# Redesigning a minibinder for NF-kappa-B inhibitor-like protein 1

The target is NF-kappa-B inhibitor-like protein 1 from the Mucorineae fungi, possibly only one domain of the full protein. Its binding site lies mainly along a helical stretch bearing both hydrophobic and polar side chains, with loops nearby. All structures and binding effects here come from scoring computer models of the interface, not from experiment.

Target sequence: MPKLRFKENERKKKTKHSGRRHREKYYEPPRLYEEETGWAPPSSASKYDQDQAWRERLFEAMMDDEGQDPFYTQYTQPTPRMSDEEHRQYIVDGMYRRKHADEIAEEERRKAERAKRKAEKERVRQEQERNDRLYRQLLEQTTDKTRFIDRWKRLEHLEIVHKKDIPWPISGKSFSLEAVRQFLIDPSASEADNKKKVRKEQARYHPDKFVTRYMRRFQGSDRERERVMAHINEISGFLNELWSQM

The starting binder has 67 residues: SKEKKKEAERLAKKLIRYYRKDKKKAIKLAEKIEDDFVKELLLEAIKNKGENAPSLIIKVAEDVANN

Modelled complex:
């Protein structure tokens, strides 16, 4: 019952009001207008409508310049424009359109609610995936840091050092500046914290200090020893370049 | 176990509360954790993950409780 008061306003006189902007989906009268956009096809509409429009223009021209206000004409001459049967049909058609508009509006409301629920469910799922991704990144970063720290602690206590005991500040097998940057630099950390990390590792991998501290205990072939020292020199160079870029 | 879950939940709530009031207190609390890996996880989240830290702290606590 209360909803009956909300009528169909629409006509906007816009003229032409928005109650149904369907016009985006359907159209509207400039006057135009929505009918040509996709309604059911009137089989004889083209010629008959042209003749009617031409006749109406002639009639308006003959009447004169004054009384051409459509609202005024509608007010003052309602009877000559419609017979009783035409008026009854107009009322019945209006009631039919209002009923279908309500059904369409309710269907659109149900569609909107389902879309809203789907969007919320998708948003929650995307947030969960984002949080899971962030957590996996946290686990990897912490695992890599912990492993690197533990290998350095172990290295300090080894009486004999093998090639495999030397930790490298990279995650893969590639010795490159980018690999070292990705391992040491945290983009979300402050520059001061990242500088401290780089300075600490510069001291660890300094070739002269590394030889004195660890390579005297090294056990392996001369070829393995040379390869380790080549890697130390590479890593030391990458750390120095990384520092200069900060 | 249920005792492990309660302890993990209590710790997570306390860390999140401290993180929101004073990040330094959250760091000091996390430094008292005995498990070195869990400690480093939580410290990394608190120090470097910004507004994501509370959700990451919860994830760590869930993992601890389920393992």
């Amino acid at each position: 019952m209360p909803k009956l008061r909300f009528k169909e306003n629409e006509r906007k006189k816009k003229t032409k009001h928005s109650g149904r902007r369907h016009r985006e989906k359907y159209y509207e009268p400039p006057r135009l207008y929505e009918e040509e956009t996709g309604w059911a096809p009137p089989s004889s509409a083209s010629k008959y409508d042209q003749d009617q429009a031409w006749r109406e223009r002639l009639f308006e021209a003959m009447m004169d310049d004054e009384g051409q206000d459509p609202f005024y004409t509608q007010y003052t001459q309602p009877t000559p424009r419609m017979s009783d049967e035409e008026h009854r049909q107009y009322i019945v058609d209006g009631m039919y359109r209002r009923k279908h508009a309500d059904e369409i509006a309710e269907e659109e409301r149900r569609k909107a609610e389902r879309a809203k629920r789907k969007a919320e469910k998708e948003r929650v799922r995307q947030e969960q995936e984002r949080n899971d991704r962030l957590y996996r990144q946290l686990l990897e970063q912490t695992t890599d840091k912990t492993r690197f720290i533990d290998r350095w602690k172990r290295l300090e206590h080894l009486e004999i050092v093998h090639k495999k005991d030397i930790p490298w500040p990279i995650s893969g097998k590639s010795f490159s500046l980018e690999a070292v940057r990705q391992f040491l630099i945290d983009p979300s950390a402050s520059e001061a914290d990242n500088k401290k990390k780089v300075r600490k590792e510069q001291a660890r991998y300094h070739p002269d200090k590394f030889v004195t501290r660890y390579m005297r205990r090294f056990q392996g072939s001369d070829r393995e020893r040379e390869r380790v020292m080549a890697h130390i020199n590479e890593i030391s160079g990458f750390l120095n370049e990384l520092w200069s870029q900060m | 176990s249920k005792e492990k879950k309660k302890e993990a939940e209590r710790l997570a709530k306390k860390l999140i509360r401290y993180y929101r009031k004073d990040k330094k207190k959250a760091i000091k609390l996390a430094e008292k954790i005995e498990d070195d890996f869990v400690k480093e996880l939580l410290l990394e989240a608190i120090k470097n993950k910004g507004e994501n830290a509370p959700s990451l702290i919860i994830k760590v606590a869930e993992d601890v409780a389920n393992n």

Binder helices 3 and 4 lie against target residues Arg130 to Thr146, with helix 3 also approaching the target's Asp186–Ser188 loop. Every change is made in the binder, and each step is compared with the parent sequence, the best design up to that point.

## Step 1: Lys59→Leu

Lys59, in helix 4, forms a salt bridge with target Asp132 and rests against Tyr135. With leucine here, the design is predicted to bind far more weakly.

No reliable binding arrangement emerges. Leucine is shorter and uncharged, so it probably cannot match lysine's combination of a long packing surface and a positive tip. The parent sequence is kept.

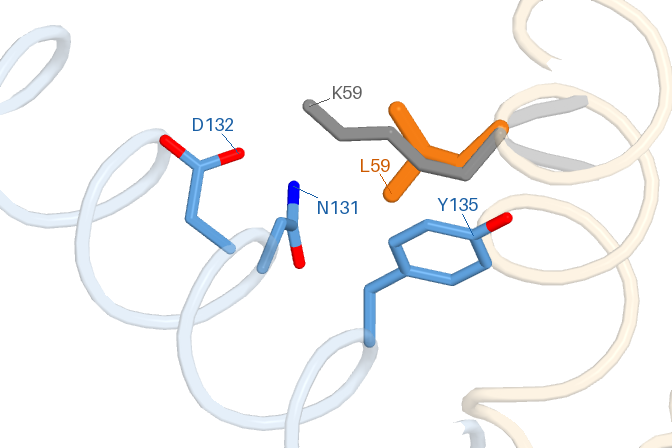
Lys59→Leu overlaid near target Asp132 and Tyr135, with the old side chain gray, the new one orange and target residues blue. The close-ups each come from a single predicted structure, whose polar contacts are dashed; the description keeps to bonds found in a majority of the models.

## Step 2: Phe37→Tyr, Lys49→Arg, Lys59→Phe

In helix 3, Phe37 lies against target Leu139, Thr142, Thr143 and Thr146, and Lys49 hydrogen-bonds to Gln141. Lys59 pairs with target Asp132. The variant ranks much worse.

Its position on the target is uncertain. Losing Lys59 is a plausible cause, given step 1, but the changes cannot be separated. None is kept.

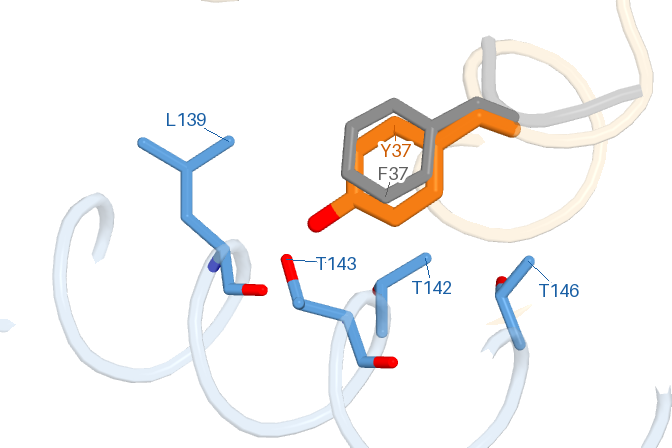
Phe37→Tyr overlaid near target Leu139, Thr142, Thr143 and Thr146.

## Step 3: Glu40→Leu, Ala45→His, Leu56→Pro

In helix 3, Glu40 grazes target Thr142 and Ala45 meets Leu138. Leu56, in helix 4, contacts target Leu134, Tyr135 and Leu138. Predicted affinity is far lower, and the parent sequence stands.

The model cannot place this binder with confidence. Proline lacks the backbone NH that a helix needs, and histidine may crowd a space suited to alanine; either could contribute.

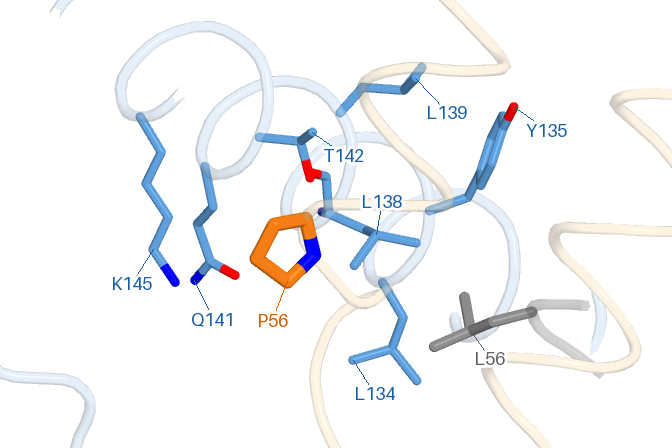
Leu56→Pro overlaid near target Leu134, Tyr135 and Leu138.

## Step 4: Asn48→Tyr, Lys59→Ile, Val60→Ile

Asn48, in helix 3, makes a backbone hydrogen bond with target Ser188, while Lys59 and Val60 both touch Tyr135. The combination is markedly inferior by the score and is dropped.

Again no dependable complex forms. Every variant lacking Lys59 has behaved this way, although added bulk at 48 or 60 may also matter.

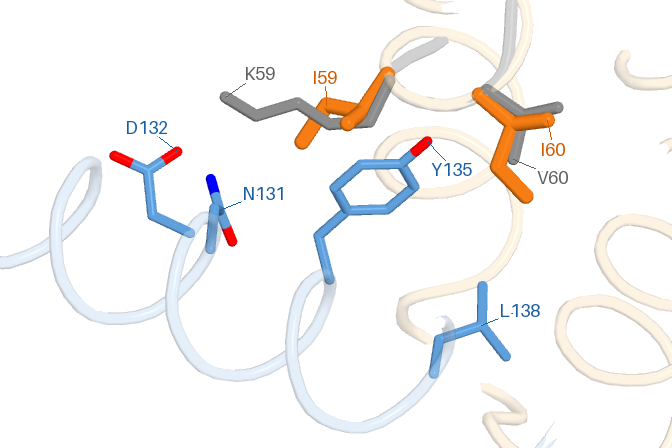
Lys59→Ile and Val60→Ile overlaid near target Asp132 and Tyr135.

## Step 5: Lys49→Tyr

Lys49 engages the target through a hydrogen bond to Gln141. The tyrosine variant is predicted to bind more tightly and becomes the parent sequence.

The binder shifts, and Tyr49 keeps the bond to Gln141 while packing against target Leu134 and Leu138. Tyrosine probably suits this boundary because its ring covers hydrophobic surface while its hydroxyl can serve a polar neighbor.

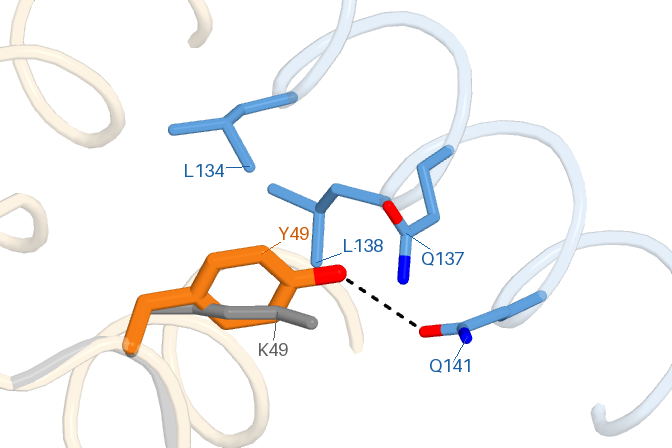
Lys49→Tyr overlaid near target Leu134, Gln137, Leu138 and Gln141.

## Step 6: Leu11→Ser, Leu29→Phe, Leu56→Gln

Leu11, in helix 1, has no persistent target contact. Leu29, in helix 2, touches target Phe6, and Leu56 covers Leu134, Tyr135 and Leu138. Together the changes are expected to hurt badly, and they are discarded.

Neither Ser11 nor Phe29 holds a contact. Gln56 still meets target Leu134 and Tyr135, hydrogen-bonding to the latter's backbone, but loses Leu138. Poorer hydrophobic coverage is one possible cause, and disturbance of the binder's own fold is another.

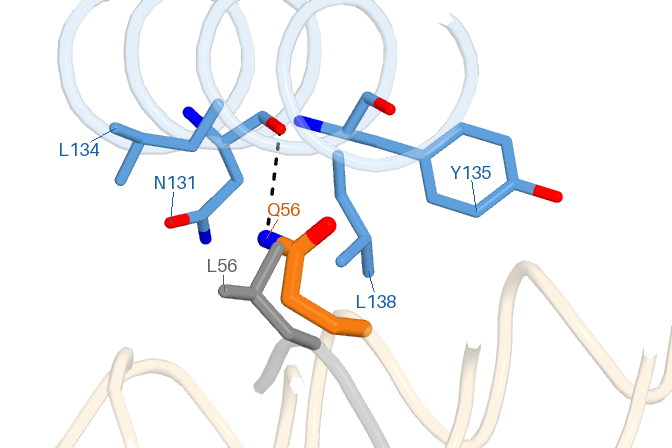
Leu56→Gln near target Leu134, Tyr135 and Leu138.

## Step 7: Leu41→Gln

Leu41, in helix 3, nestles against target Leu138, Leu139 and Thr142. Glutamine makes the design rank far worse, so leucine stays.

Gln41 retains only Thr142. The binder moves, gaining a backbone hydrogen bond from its Lys47 to target Ser188 but losing the packing of its Asp63 against Tyr135. In this parent sequence, a polar amide appears to be a poor substitute beside the target's leucines.

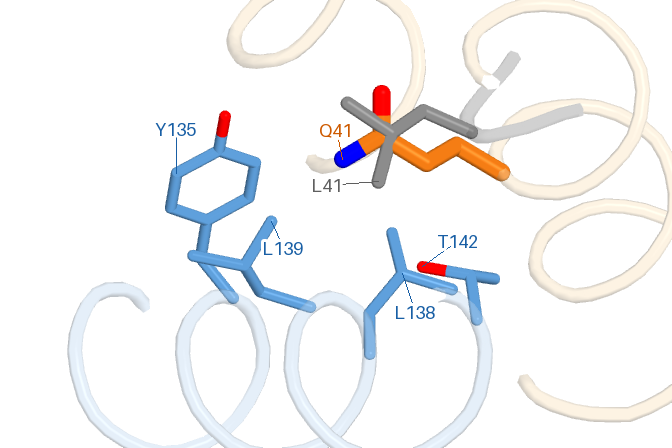
Leu41→Gln near target Leu138, Leu139 and Thr142.

## Step 8: Glu7→Ile, Phe37→Thr, Glu40→Tyr

Glu7, in helix 1, brushes target Arg5, and Glu40 brushes Thr142 and Thr146. Phe37 spans target Leu139 and the neighboring threonines. The variant is predicted to bind much more weakly and is set aside.

Ile7 makes no lasting contact, Thr37 only skims target Thr146, and Tyr40 reaches Ile149. As the binder shifts, its Lys47 gains a salt bridge with target Asp186, but Asn48 loses its hydrogen bonds to that loop and Leu56 leaves Leu138. Removing the large ring at 37 is a likely contributor, though it is not tested alone.

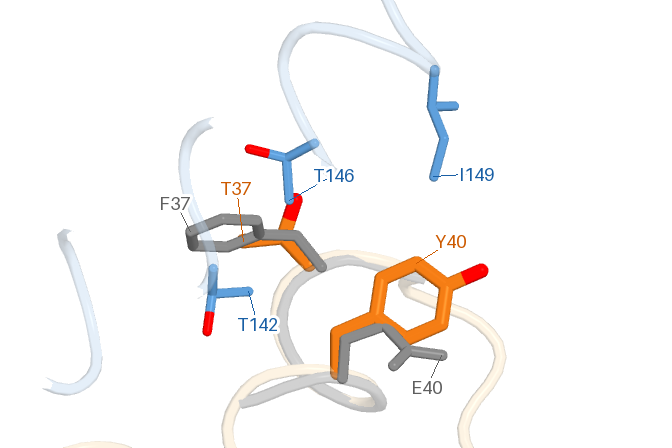
Phe37→Thr and Glu40→Tyr overlaid near target Thr142, Thr146 and Ile149.

## Step 9: Ile33→Val

Ile33, in a binder loop, makes glancing contact with target Leu4. Predicted affinity is essentially unchanged with valine, and the change is not kept.

Val33 packs against Leu4 as the binder repositions. This peripheral contact seems to add little.

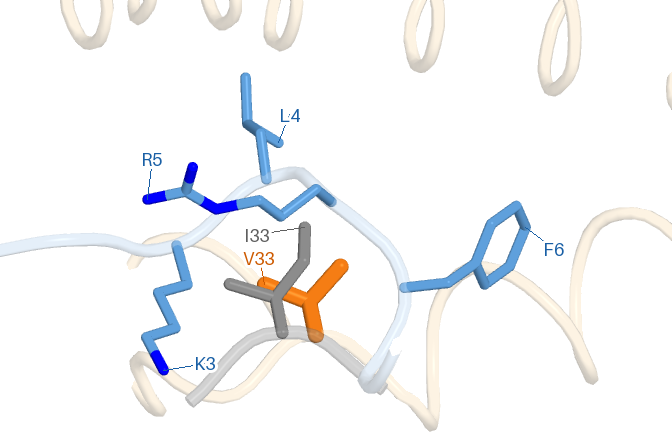
Ile33→Val near target Lys3, Leu4, Arg5 and Phe6.

## Step 10: Glu44→Tyr, Asn48→Lys, Leu56→Gln

Glu44, in helix 3, and Leu56 both touch target Leu138, while Asn48 hydrogen-bonds to Asp186 and Ser188. By the score, this design is far inferior, and the parent sequence remains.

There is no trustworthy model of its contacts. Gln56 also appears in step 6, which casts suspicion on it without isolating it.

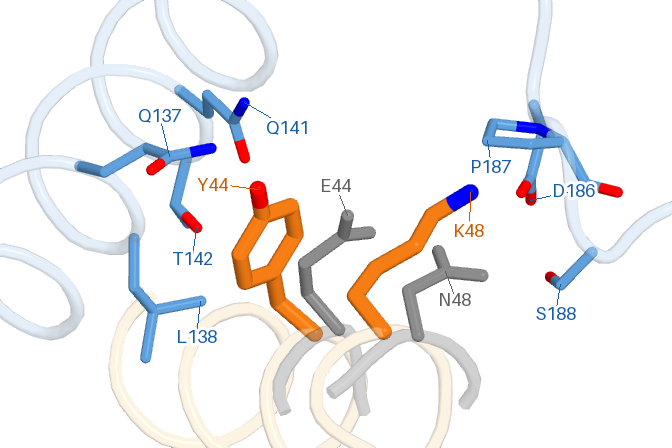
Glu44→Tyr and Asn48→Lys overlaid near target Leu138, Gln141, Asp186 and Ser188.

## Step 11: Leu11→Tyr

Leu11 makes no regular contact with the target. The tyrosine variant ranks about level with the parent sequence and is not adopted.

Tyr11 finds no stable partner either, which probably explains why the larger ring makes little difference.

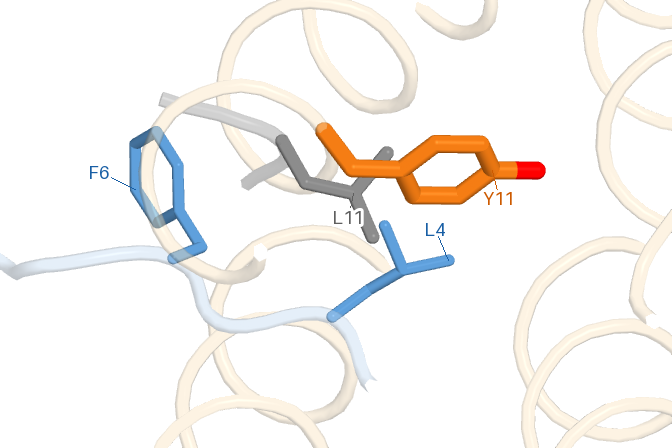
Leu11→Tyr with target Leu4 and Phe6.

## Step 12: Glu44→Asp

Glu44 lies against target Leu138. Shortening it to aspartate is expected neither to help nor to hurt appreciably, so glutamate stays.

Asp44 leaves Leu138, hydrogen-bonds to target Thr142 and forms a salt bridge with Lys145. The binder shifts, however: Asn48 loses its bonds to the target loop, and Val60 parts from Tyr135. Gains and losses appear to cancel.

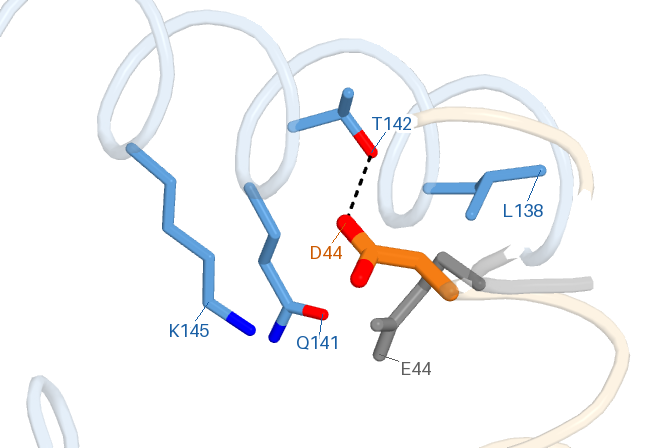
Glu44→Asp near target Leu138, Thr142 and Lys145.

## Step 13: Lys4→Gln, Phe37→Tyr, Tyr49→Arg

Lys4, in helix 1, grazes target Met1. Phe37 covers target Leu139 and the threonines, and Tyr49 contacts Leu134, Leu138 and Gln141. Predicted affinity is about the same, and the parent sequence is retained.

In the shifted complex, Gln4 has no consistent partner. Tyr37 packs on target Thr142 and Thr143 and hydrogen-bonds to Thr143, while Arg49 keeps Leu138 and Gln141. Both replacements preserve part of the old role, and their tolerance here fits the suspicion that losing Lys59 drove step 2.

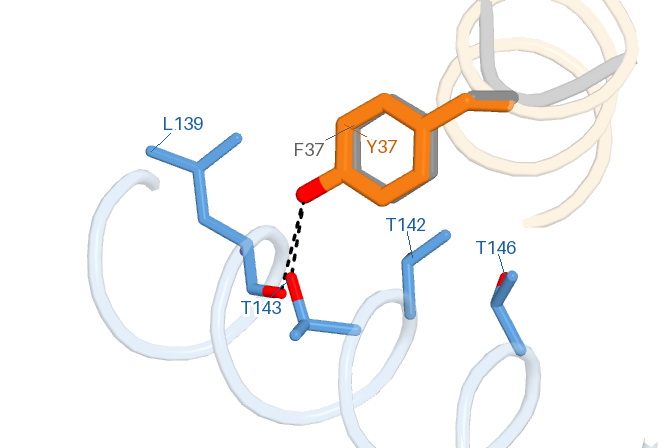
Phe37→Tyr overlaid near target Leu139, Thr142, Thr143 and Thr146.

## Step 14: Glu40→Met, Glu44→Ile, Asn48→Glu

Along helix 3, Glu40 skims target Thr142 and Thr146, Glu44 touches Leu138, and Asn48 bonds to Asp186 and Ser188. The variant is superior by the score and becomes the parent sequence.

Met40 packs against target Thr142, and Ile44 against Leu138, Gln141 and Thr142. Glu48 hydrogen-bonds to target Gln141 and forms a salt bridge with Lys145, though it sits near the like-charged Asp186, against which binder Lys47 now packs. The gain plausibly comes from hydrophobic coverage with a charge pair at its edge, but this step cannot apportion credit.

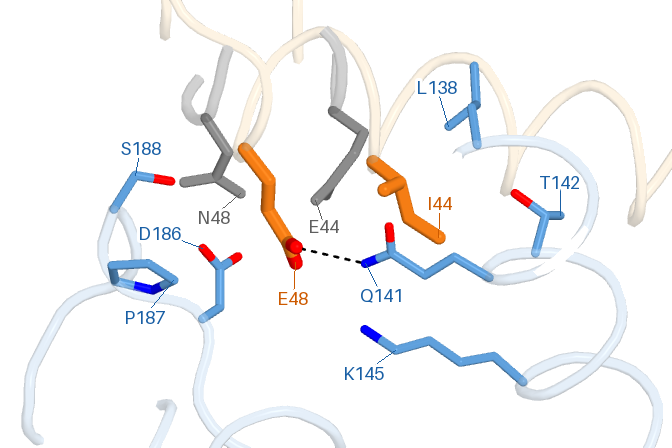
Glu44→Ile and Asn48→Glu near target Leu138, Gln141, Thr142, Lys145 and Asp186.

## Step 15: Ile44→Glu

Ile44 sits against target Leu138, Gln141 and Thr142. Restoring glutamate gives a design predicted to bind more weakly, so isoleucine is kept.

Glu44 still touches Leu138 and pairs with target Lys145, but binder Glu48 loses its bonds to Gln141 and Lys145, and Met40 leaves Thr142. This single change shows that Ile44 contributes in this setting, probably by packing well and leaving Lys145 available to Glu48.

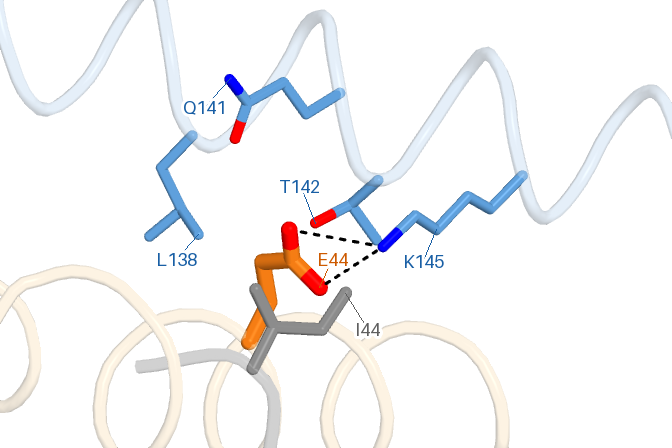
Ile44→Glu near target Leu138, Gln141, Thr142 and Lys145.

## Step 16: Glu7→Lys, Lys14→Pro, Leu41→Gln

In helix 1, Glu7 lightly touches target Met1 and Arg5, and Lys14 brushes Phe6. Leu41 contacts target Leu138, Leu139 and Thr142. The variant ranks about the same and is not carried forward.

Lys7 grazes target Leu4, Pro14 has no steady partner, and Gln41 again keeps only Thr142. The binder moves, and its Lys59 loses the salt bridge with Asp132. These contacts do not explain the contrast with step 7; the cost of Gln41 apparently depends on the surrounding sequence.

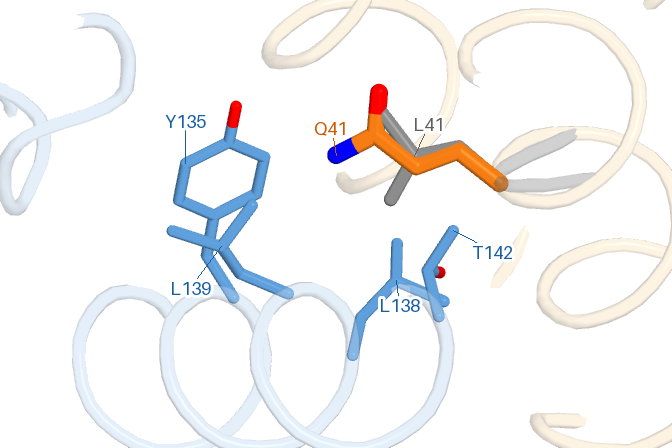
Leu41→Gln overlaid near target Leu138, Leu139 and Thr142.

## The resulting design

The best design is that of step 14, carrying Glu40→Met, Glu44→Ile, Asn48→Glu and Lys49→Tyr. It ranks far better than the starting binder, and its interface is predicted with confidence.

Final sequence: SKEKKKEAERLAKKLIRYYRKDKKKAIKLAEKIEDDFVKMLLLIAIKEYGENAPSLIIKVAEDVANN

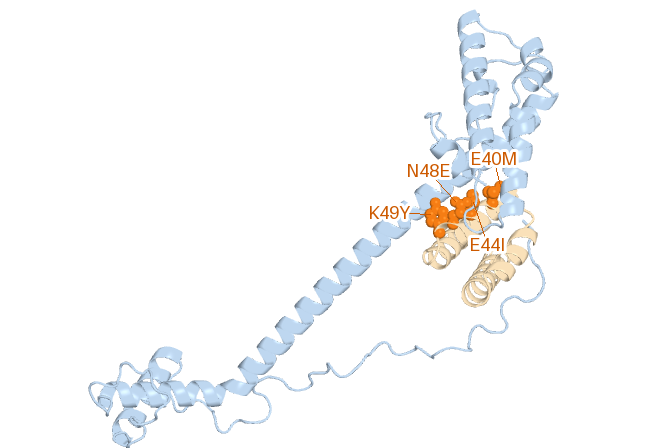
The whole final complex, with the target pale blue, the binder pale orange and side chains that differ from the start as orange spheres.

## What this target wants from a binder

The predictions favor hydrophobic coverage of the target helix from Leu134 to Thr146, especially around Leu138. Binder Phe37, Met40, Leu41, Ile44, Ala45 and Leu56 provide it. Position 44 prefers isoleucine to glutamate alongside Met40 and Glu48. Position 49 suits a long side chain that both packs and hydrogen-bonds: tyrosine outranks lysine, and arginine is tolerated alongside other changes.

Polar residues suit the borders. Binder Glu48 pairs with target Lys145, Lys47 with Asp186, Asn52 with Arg130 and Asp63 with Tyr135. Lysine is favored at 59, beside target Asp132 and Tyr135, although step 16 suggests that its salt bridge is not the whole reason.

The predictions argue against hydrophobic replacements for Lys59 and, depending on context, glutamine at 41. Threonine at 37 and proline or glutamine at 56 also look risky, though they are tested only in combinations. The single changes at 11 and 33, away from the main interface, bring no predicted benefit.